# Swapping side chains on a nanobody against a phosphatase-like domain

The target is the phosphatase-like domain of a gammaproteobacterial beta-lactamase hydrolase-like protein: MAANVYVAGQIGEGDVDRIRQLGVQVLVCNRPDGEADQIPSTRMAELARAAGMEFVYLPMSNPDDTAAQAPVFKDILDKGGKVLAYCRTGRRSSALWQVATR

The starting binder is this nanobody (VHH): EVQLVESGGGLVQAGGSLRLFCAASGFTISKANNAWLRQAPGKRREWVALIHPSGSIKYADSVKDRFTISRDNAKNTVSLQMNSLKPEDTAIYFCARFGYSGRNLWGQGTQVTVSS

Predicted complex (target, then binder):
């Protein structure tokens, strides 16, 4: 991953303040609402914004979702701040980064 | 109840024009990211154009200056004006909504065929 982009598996509600303290400016949720053991994107958005981060919901269930959303993710990366993108294991978020940066 | 329906596809000669429409129902189109993607035979689905809720627009390099995405909030539709069509533009064109809530939404696709 690039120095300003982090990829992770599912993060917990208690991780949000720590992620902000690492200097992350944008938190990107790549897990669709309704997946098993998913924290609702609206709840994570509340926590991220209260901690002073931008929250962006870019859910991916398949490669077509990745292709559609890669231009938006590219725009986020081009702003130059620290970004953390997460899904269940990090694999979908890594795929998004690869498509957005090629 | 929540759906996107594409229309306007068809057969057109190279150099011609076609306008695709994507009708949204069950949500307000101006509050979501909307995109057109296309899938040529034997290829993966590729991004063509995007309109953001803010009105910001992006195009794939291969269609820039030939295609225009627009949004009609009164009709709750997104459209794609395609000019100077080439045989390489032949594909099934899909409308997508994403980054809204829940899961992303896709239309069924509309065929565009450009003959020489």
């Amino acid at each position: 991953m690039a120095a300003n982009v982090y990829v992770a598996g599912q993060i917990g509600e208690g991780d949000v303040d720590r992620i902000r303290q690492l200097g992350v400016q944008v938190l990107v949720c790549n897990r669709p609402d309704g997946e098993a053991d998913q924290i609702p994107s609206t709840r994570m958005a509340e926590l991220a914004r209260a901690a002073g981060m931008e929250f962006v919901y870019l859910p991916m269930s398949n490669p077509d979702d990745t292709a559609a959303q890669a231009p938006v993710f590219k725009d986020i990366l081009d702003k130059g701040g620290k970004v953390l993108a997460y899904c269940r294991t990090g694999r979908r978020s890594s795929a998004l980064w690869q498509v957005a940066t090629r | 109840e929540v759906q996107l329906v594409e229309s306007g596809g068809g057969l057109v000669q190279a150099g011609g024009s076609l306008r695709l429409f994507c009708a949204a129902s069950g949500f307000t189109i101006s509050k979501a990211n909307n995109a057109w993607l296309r899938q040529a035979p034997g290829k993966r689905r590729e991004w063509v154009a995007l309109i953001h809720p803010s009105g910001s627009i992006k195009y794939a390099d291969s269609v820039k200056d030939r295609f225009t995405i627009s949004r009609d909030n009164a009709k709750n539709t997104v459209s794609l004006q395609m000019n100077s069509l080439k045989p390489e533009d032949t594909a099934i064109y899909f409308c997508a909504r994403f980054g809204y809530s829940g899961r992303n939404l896709w239309g069924q696709g509309t065929q565009v065929t450009v003959s020489s």

The site centres on a helical stretch of the target from P63 to D78, where nonpolar A67, A68, P71 and V72 lie between two acidic patches, D64/D65 and D75/D78. Beside it are strand residues V56 and Y57 and a loop carrying P59 and S61. The nanobody meets this surface with CDR2, CDR3 and part of its framework. Numbering is sequential along each chain, with no antibody scheme applied.

All structures and binding outcomes here are computational estimates, and none has been measured. Each variant is built on the running best and compared with it.

## 1. G102H

G102 in CDR3 makes a backbone hydrogen bond to target Y57. With histidine there, predicted binding is weaker. The new residue only grazes target Y57 and P59, the bond disappears, and binder F98 loses touch with target L58. The loop may need a shape that glycine adopts more easily.

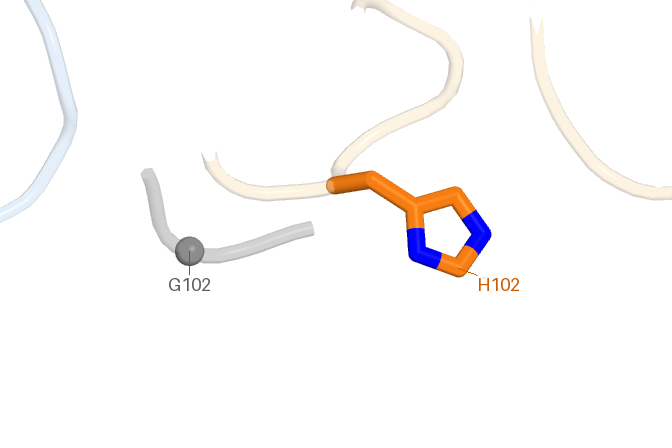
G102H, with the old side chain gray and the new one orange; target residues, blue in these close-ups, are too distant to appear here. Each close-up shows one of several predicted models, with close polar atoms joined by dashes; a bond that most other predictions lack is treated as absent in the text.

## 2. H52R

H52 in CDR2 has no consistent contact with the target. The swap strengthens predicted binding and becomes the running best. Arginine rests against target V72 and forms a salt bridge with D75, although binder K58 no longer packs against that aspartate. A longer, positively charged side chain apparently puts an idle position to work.

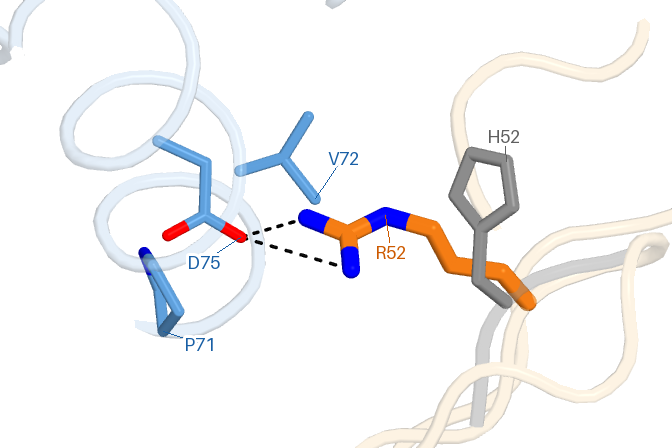
H52R beside target P71, V72 and D75.

## 3. K58R/F98T

K58 in CDR2 contacts target P71, hydrogen-bonds to its backbone and pairs with D75. F98 in CDR3 lies against target L58, A68, Q69 and V72. Predicted binding is stronger, and both swaps carry forward.

R58 bridges to both target D75 and D78 and packs against P71 and K74, despite sharing K74's charge. T98 keeps only the Q69 contact, while binder L50 gains contacts with target P71 and V72. The extra salt bridge could help, as could a closer fit once the ring is gone, but the two effects cannot be separated.

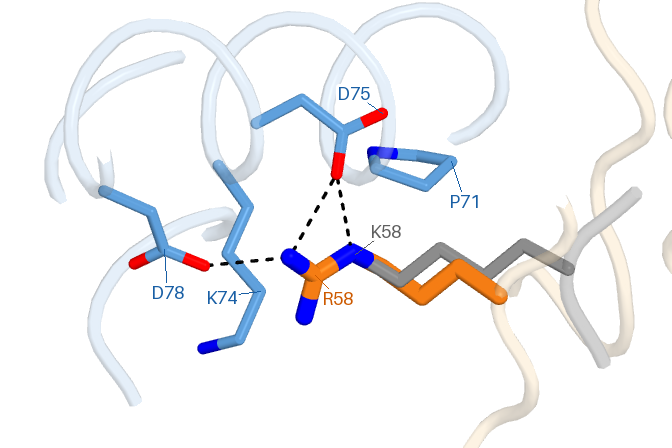
K58R with target P71, K74, D75 and D78.

## 4. T98Q

T98 sits against target Q69. Glutamine makes predicted binding much weaker, and the variant has no reliable pose from which to read contacts. Size alone is an unlikely cause, since phenylalanine fitted here earlier. A flexible polar amide may be poorly suited to this partly nonpolar spot.

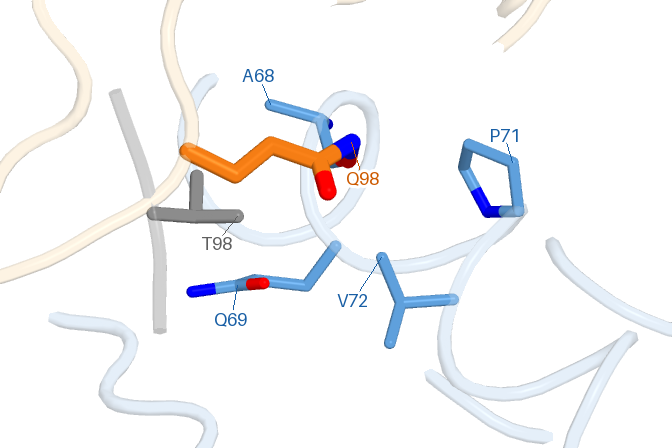
T98Q near target A68, Q69, P71 and V72.

## 5. R52S/G99A

R52 pairs with target D75, and G99 in CDR3 just brushes target Y57 and Q69. Together the swaps weaken predicted binding. Serine makes no steady contact, and alanine only skims the surface. Losing the salt bridge is a plausible cause, though the added methyl at 99 may contribute.

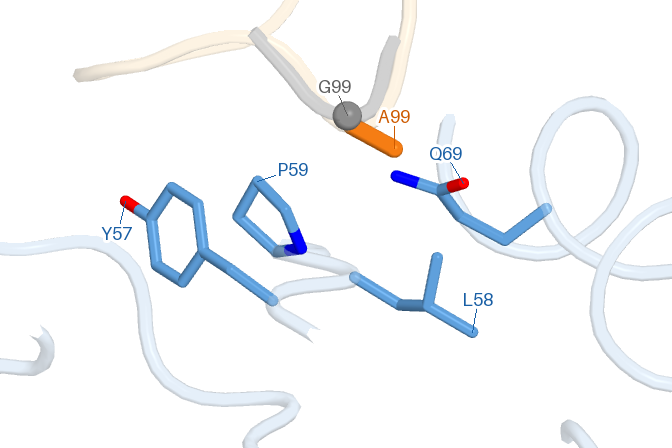
G99A with target Y57, L58, P59 and Q69.

## 6. G99L/R103M

G99 lies at the edge of target Y57 and Q69, while R103, also in CDR3, touches target P32 and hydrogen-bonds to S61. This variant is predicted to bind much more weakly. Neither replacement holds a contact, and the bonds from binder G102 to target Y57 and binder N104 to target Q69 also go. Methionine cannot replace arginine's hydrogen bonding, and leucine may distort the loop.

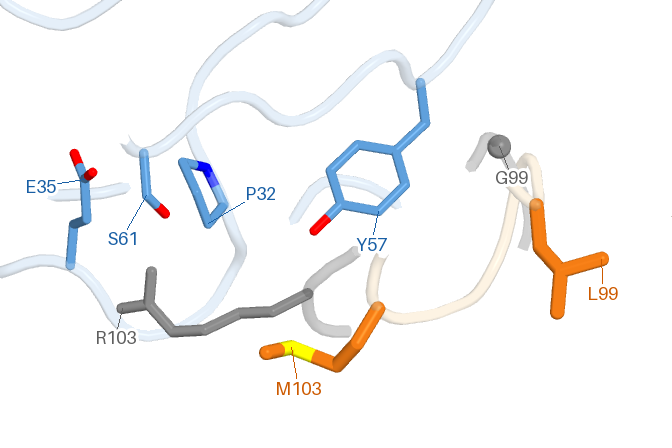
R103M and G99L with target P32, E35, Y57 and S61.

## 7. R52K

Here the arginine paired with target D75 becomes lysine. Predicted binding is essentially unchanged, and R52 stays. Lysine packs against D75 and preserves the salt bridge, suggesting that charge and reach matter more than the particular basic group.

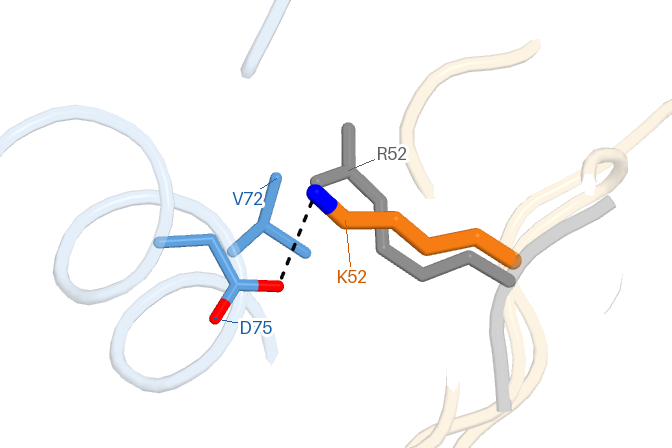
R52K next to target V72 and D75.

## 8. R52Y/T98Q

These swaps replace the binder's partners for target D75 and Q69. Predicted binding is far weaker, again without a trustworthy pose. Tyrosine removes a positive charge, but T98Q did similar damage alone, so little can be concluded about Y52.

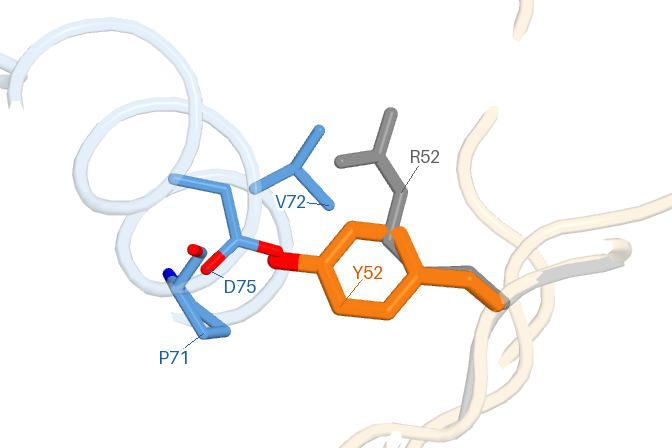
R52Y, overlaid on the earlier design's pose, with target P71, V72 and D75.

## 9. G102F

Phenylalanine replaces the glycine whose backbone bonds to target Y57. The result is weaker predicted binding. The ring hardly reaches target P59 and the bond is lost. New contacts elsewhere, including binder Y100 against target V56, suggest that CDR3 shifts without making up the loss.

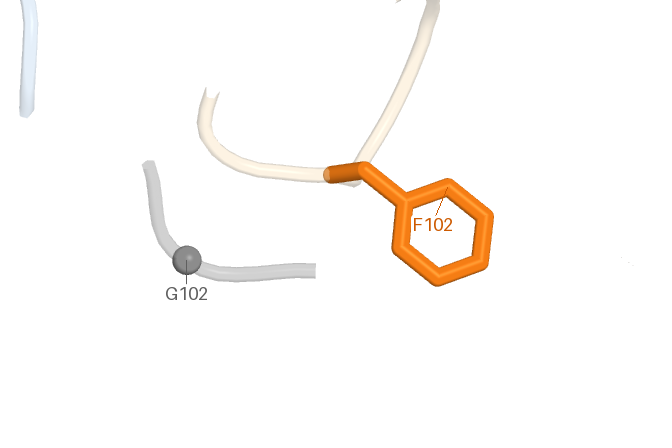
G102F, with the old binder overlaid on the new pose and no target residue near enough to draw.

## 10. L50F

L50 in CDR2 rests on target P71 and V72. Predicted binding becomes much weaker. Phenylalanine touches the same residues, so the contacts do not explain the drop. A rigid ring may fit this space less well than leucine.

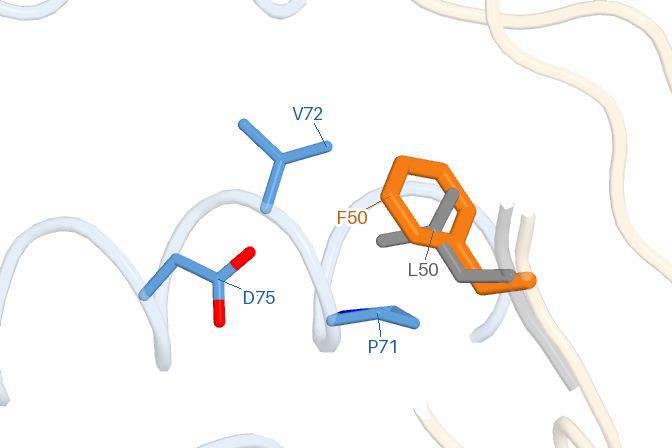
L50F with target P71, V72 and D75.

## 11. S101T/G102D

In CDR3, S101 grazes target Y57 and G102 bonds to it through the backbone. The pair gives weaker predicted binding. Both replacements make only marginal contact with target Y57 and P59, and the glycine's bond is lost along with the one from binder R103 to target S61. This resembles the earlier glycine swaps, though T101's share is unknown.

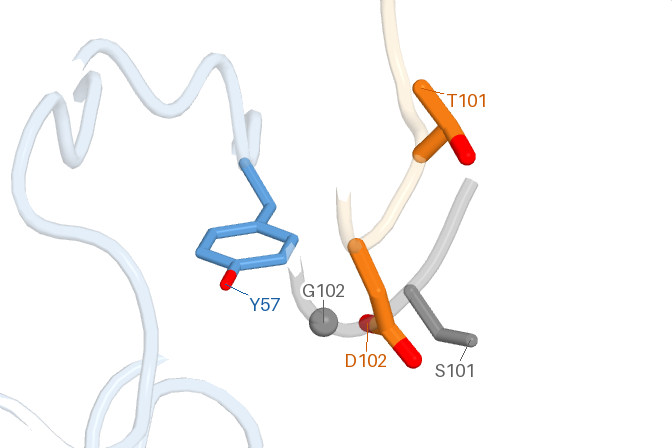
G102D and S101T near target Y57.

## 12. N104Y

N104 in CDR3 hydrogen-bonds to target D65, Q69 and the P59 backbone, and also packs against D65. With tyrosine, predicted binding is far weaker. Y104 keeps the P59 and Q69 bonds and covers more surface, including target A68, but loses the bond to D65. Binder G102 and R103 lose their hydrogen bonds too, so the ring probably gains its contacts by displacing the neighbouring loop.

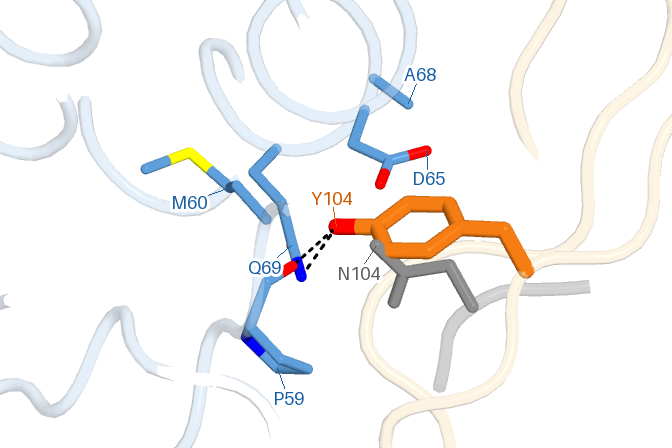
N104Y among target P59, M60, D65, A68 and Q69.

## 13. G102M

Methionine takes the place of the glycine bonded to target Y57. Binding is predicted to be weaker. M102 scarcely touches the target, and the Y57 bond goes, as do those from binder R103 to target S61 and binder N104 to the target P59 backbone. Even a flexible side chain seems to unsettle this loop.

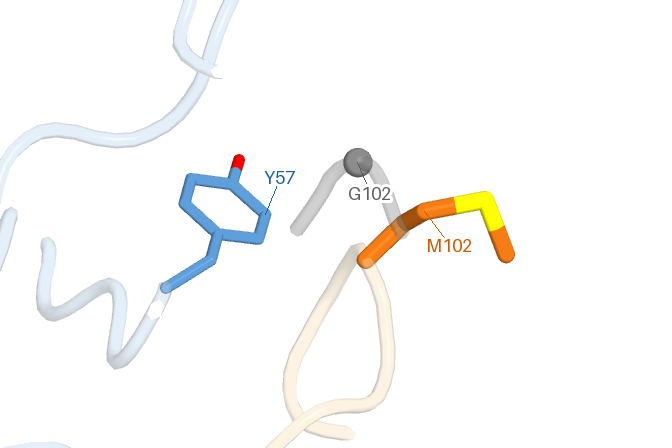
G102M near target Y57.

## 14. G102Y

The same glycine, with its bond to target Y57, now becomes tyrosine. Predicted binding comes out weaker. Y102 only brushes target P59, and the same bonds disappear as with methionine. Binder T98 and G99 gain hydrogen bonds to target A68 and Q69, respectively, but these apparently do not compensate.

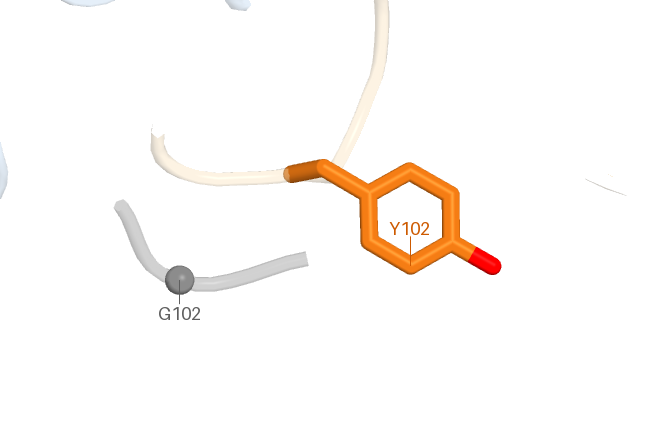
G102Y, with the old binder overlaid on the new pose and no target residue within drawing range.

## 15. L50F/R58K

L50 covers target P71 and V72, while R58 lies along target P71 and K74 and pairs with D75 and D78. The combination greatly weakens predicted binding. F50 touches the same residues as leucine, and K58 keeps both salt bridges but loses the packing. CDR3 also loses its bonds to target Y57 and S61. L50F alone could account for a drop this large, leaving lysine's effect unclear.

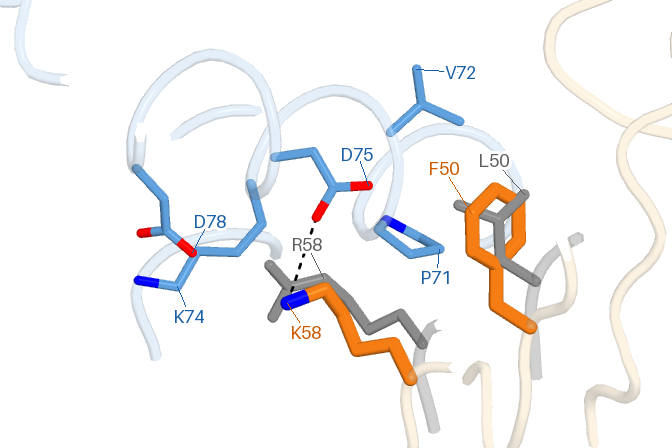
R58K and L50F with target P71, V72, K74, D75 and D78.

## 16. N33Y/N104P

N33 in CDR1 barely reaches target V72, and N104 hydrogen-bonds to target P59, D65 and Q69. Predicted binding is stronger, making this the running best.

Y33 packs against target V72. P104 gives up asparagine's hydrogen bonds and sits against target D65, A68 and Q69. Binder G102 loses its bond to target Y57, while binder T98 bonds to the target A68 backbone and binder G99 to target Q69. Tyrosine may improve nonpolar coverage, and proline may stiffen CDR3 against the helix. Neither is tested alone, but the pair shows that the Y57 bond is dispensable in this setting.

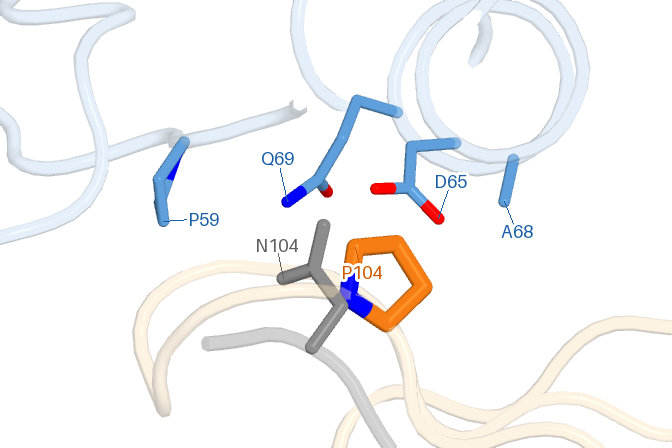
N104P with target P59, D65, A68 and Q69.

## 17. R58M/P104Y

R58 supplies salt bridges to target D75 and D78, and P104 sits against target D65, A68 and Q69. Much weaker predicted binding follows. Methionine packs on target P71, K74 and D75 but cannot form salt bridges. Y104 keeps proline's partners, yet binder R103 loses target P32 and its S61 bond, and binder Y100 loses target V72. Both the missing charge and the bulky ring are plausible causes.

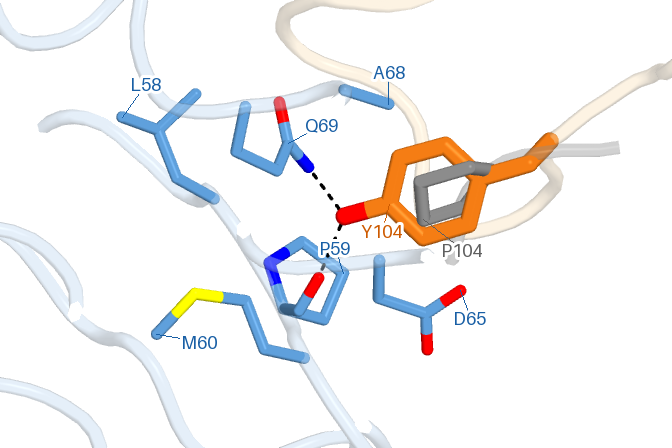
P104Y with target L58, P59, M60, D65, A68 and Q69.

## 18. R58K/G102V

R58 pairs with target D75 and D78, while G102 now only skims target Y57, P59 and Q69. This variant's predicted binding is weaker. K58 keeps D75 and bonds to the target P71 backbone but loses D78. V102 makes little contact, and binder R103 stops packing against target S61, although binder S101 gains a backbone bond with target Y57. Either the lost salt bridge or the reduced loop freedom could be responsible.

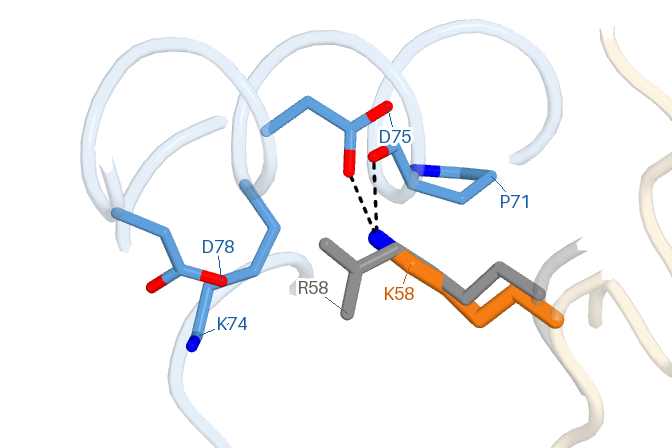
R58K with target P71, K74, D75 and D78.

## What the predictions favor against this target

The best design overall is variant 16, carrying N33Y/H52R/K58R/F98T/N104P. It has a confidently modelled interface and much stronger predicted binding than the start: EVQLVESGGGLVQAGGSLRLFCAASGFTISKAYNAWLRQAPGKRREWVALIRPSGSIRYADSVKDRFTISRDNAKNTVSLQMNSLKPEDTAIYFCARTGYSGRPLWGQGTQVTVSS

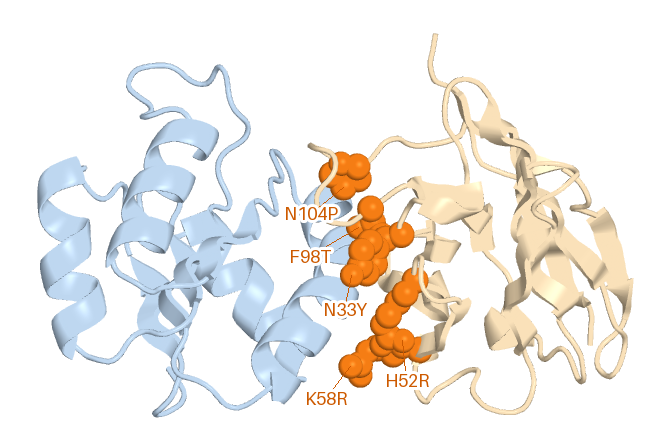
The whole final complex, with the target pale blue, the binder pale orange and side chains that differ from the start as orange spheres.

The predictions favor positive charge facing the target's acidic patches. Arginine or lysine at binder position 52 serves target D75, and R58 spans D75 and D78. At the other end, binder R45 pairs with target D64, while binder R103 pairs with target D65 and hydrogen-bonds to S61.

Between those patches, they favor well-fitted nonpolar contact. Binder Y33, W47, L50 and Y100 cover target P71 and V72, while binder L37 and W106 meet target A68. The framework positions and Y100 are never varied, so their importance is inferred from contacts alone.

In CDR3, the favored combination is compact: T98, G99, G102 and P104. Avoid glutamine at 98, phenylalanine at 50, tyrosine at 104 and replacing G102. Variants that remove the charge at 52, 58 or 103 also have weaker predicted binding, although each includes a second swap.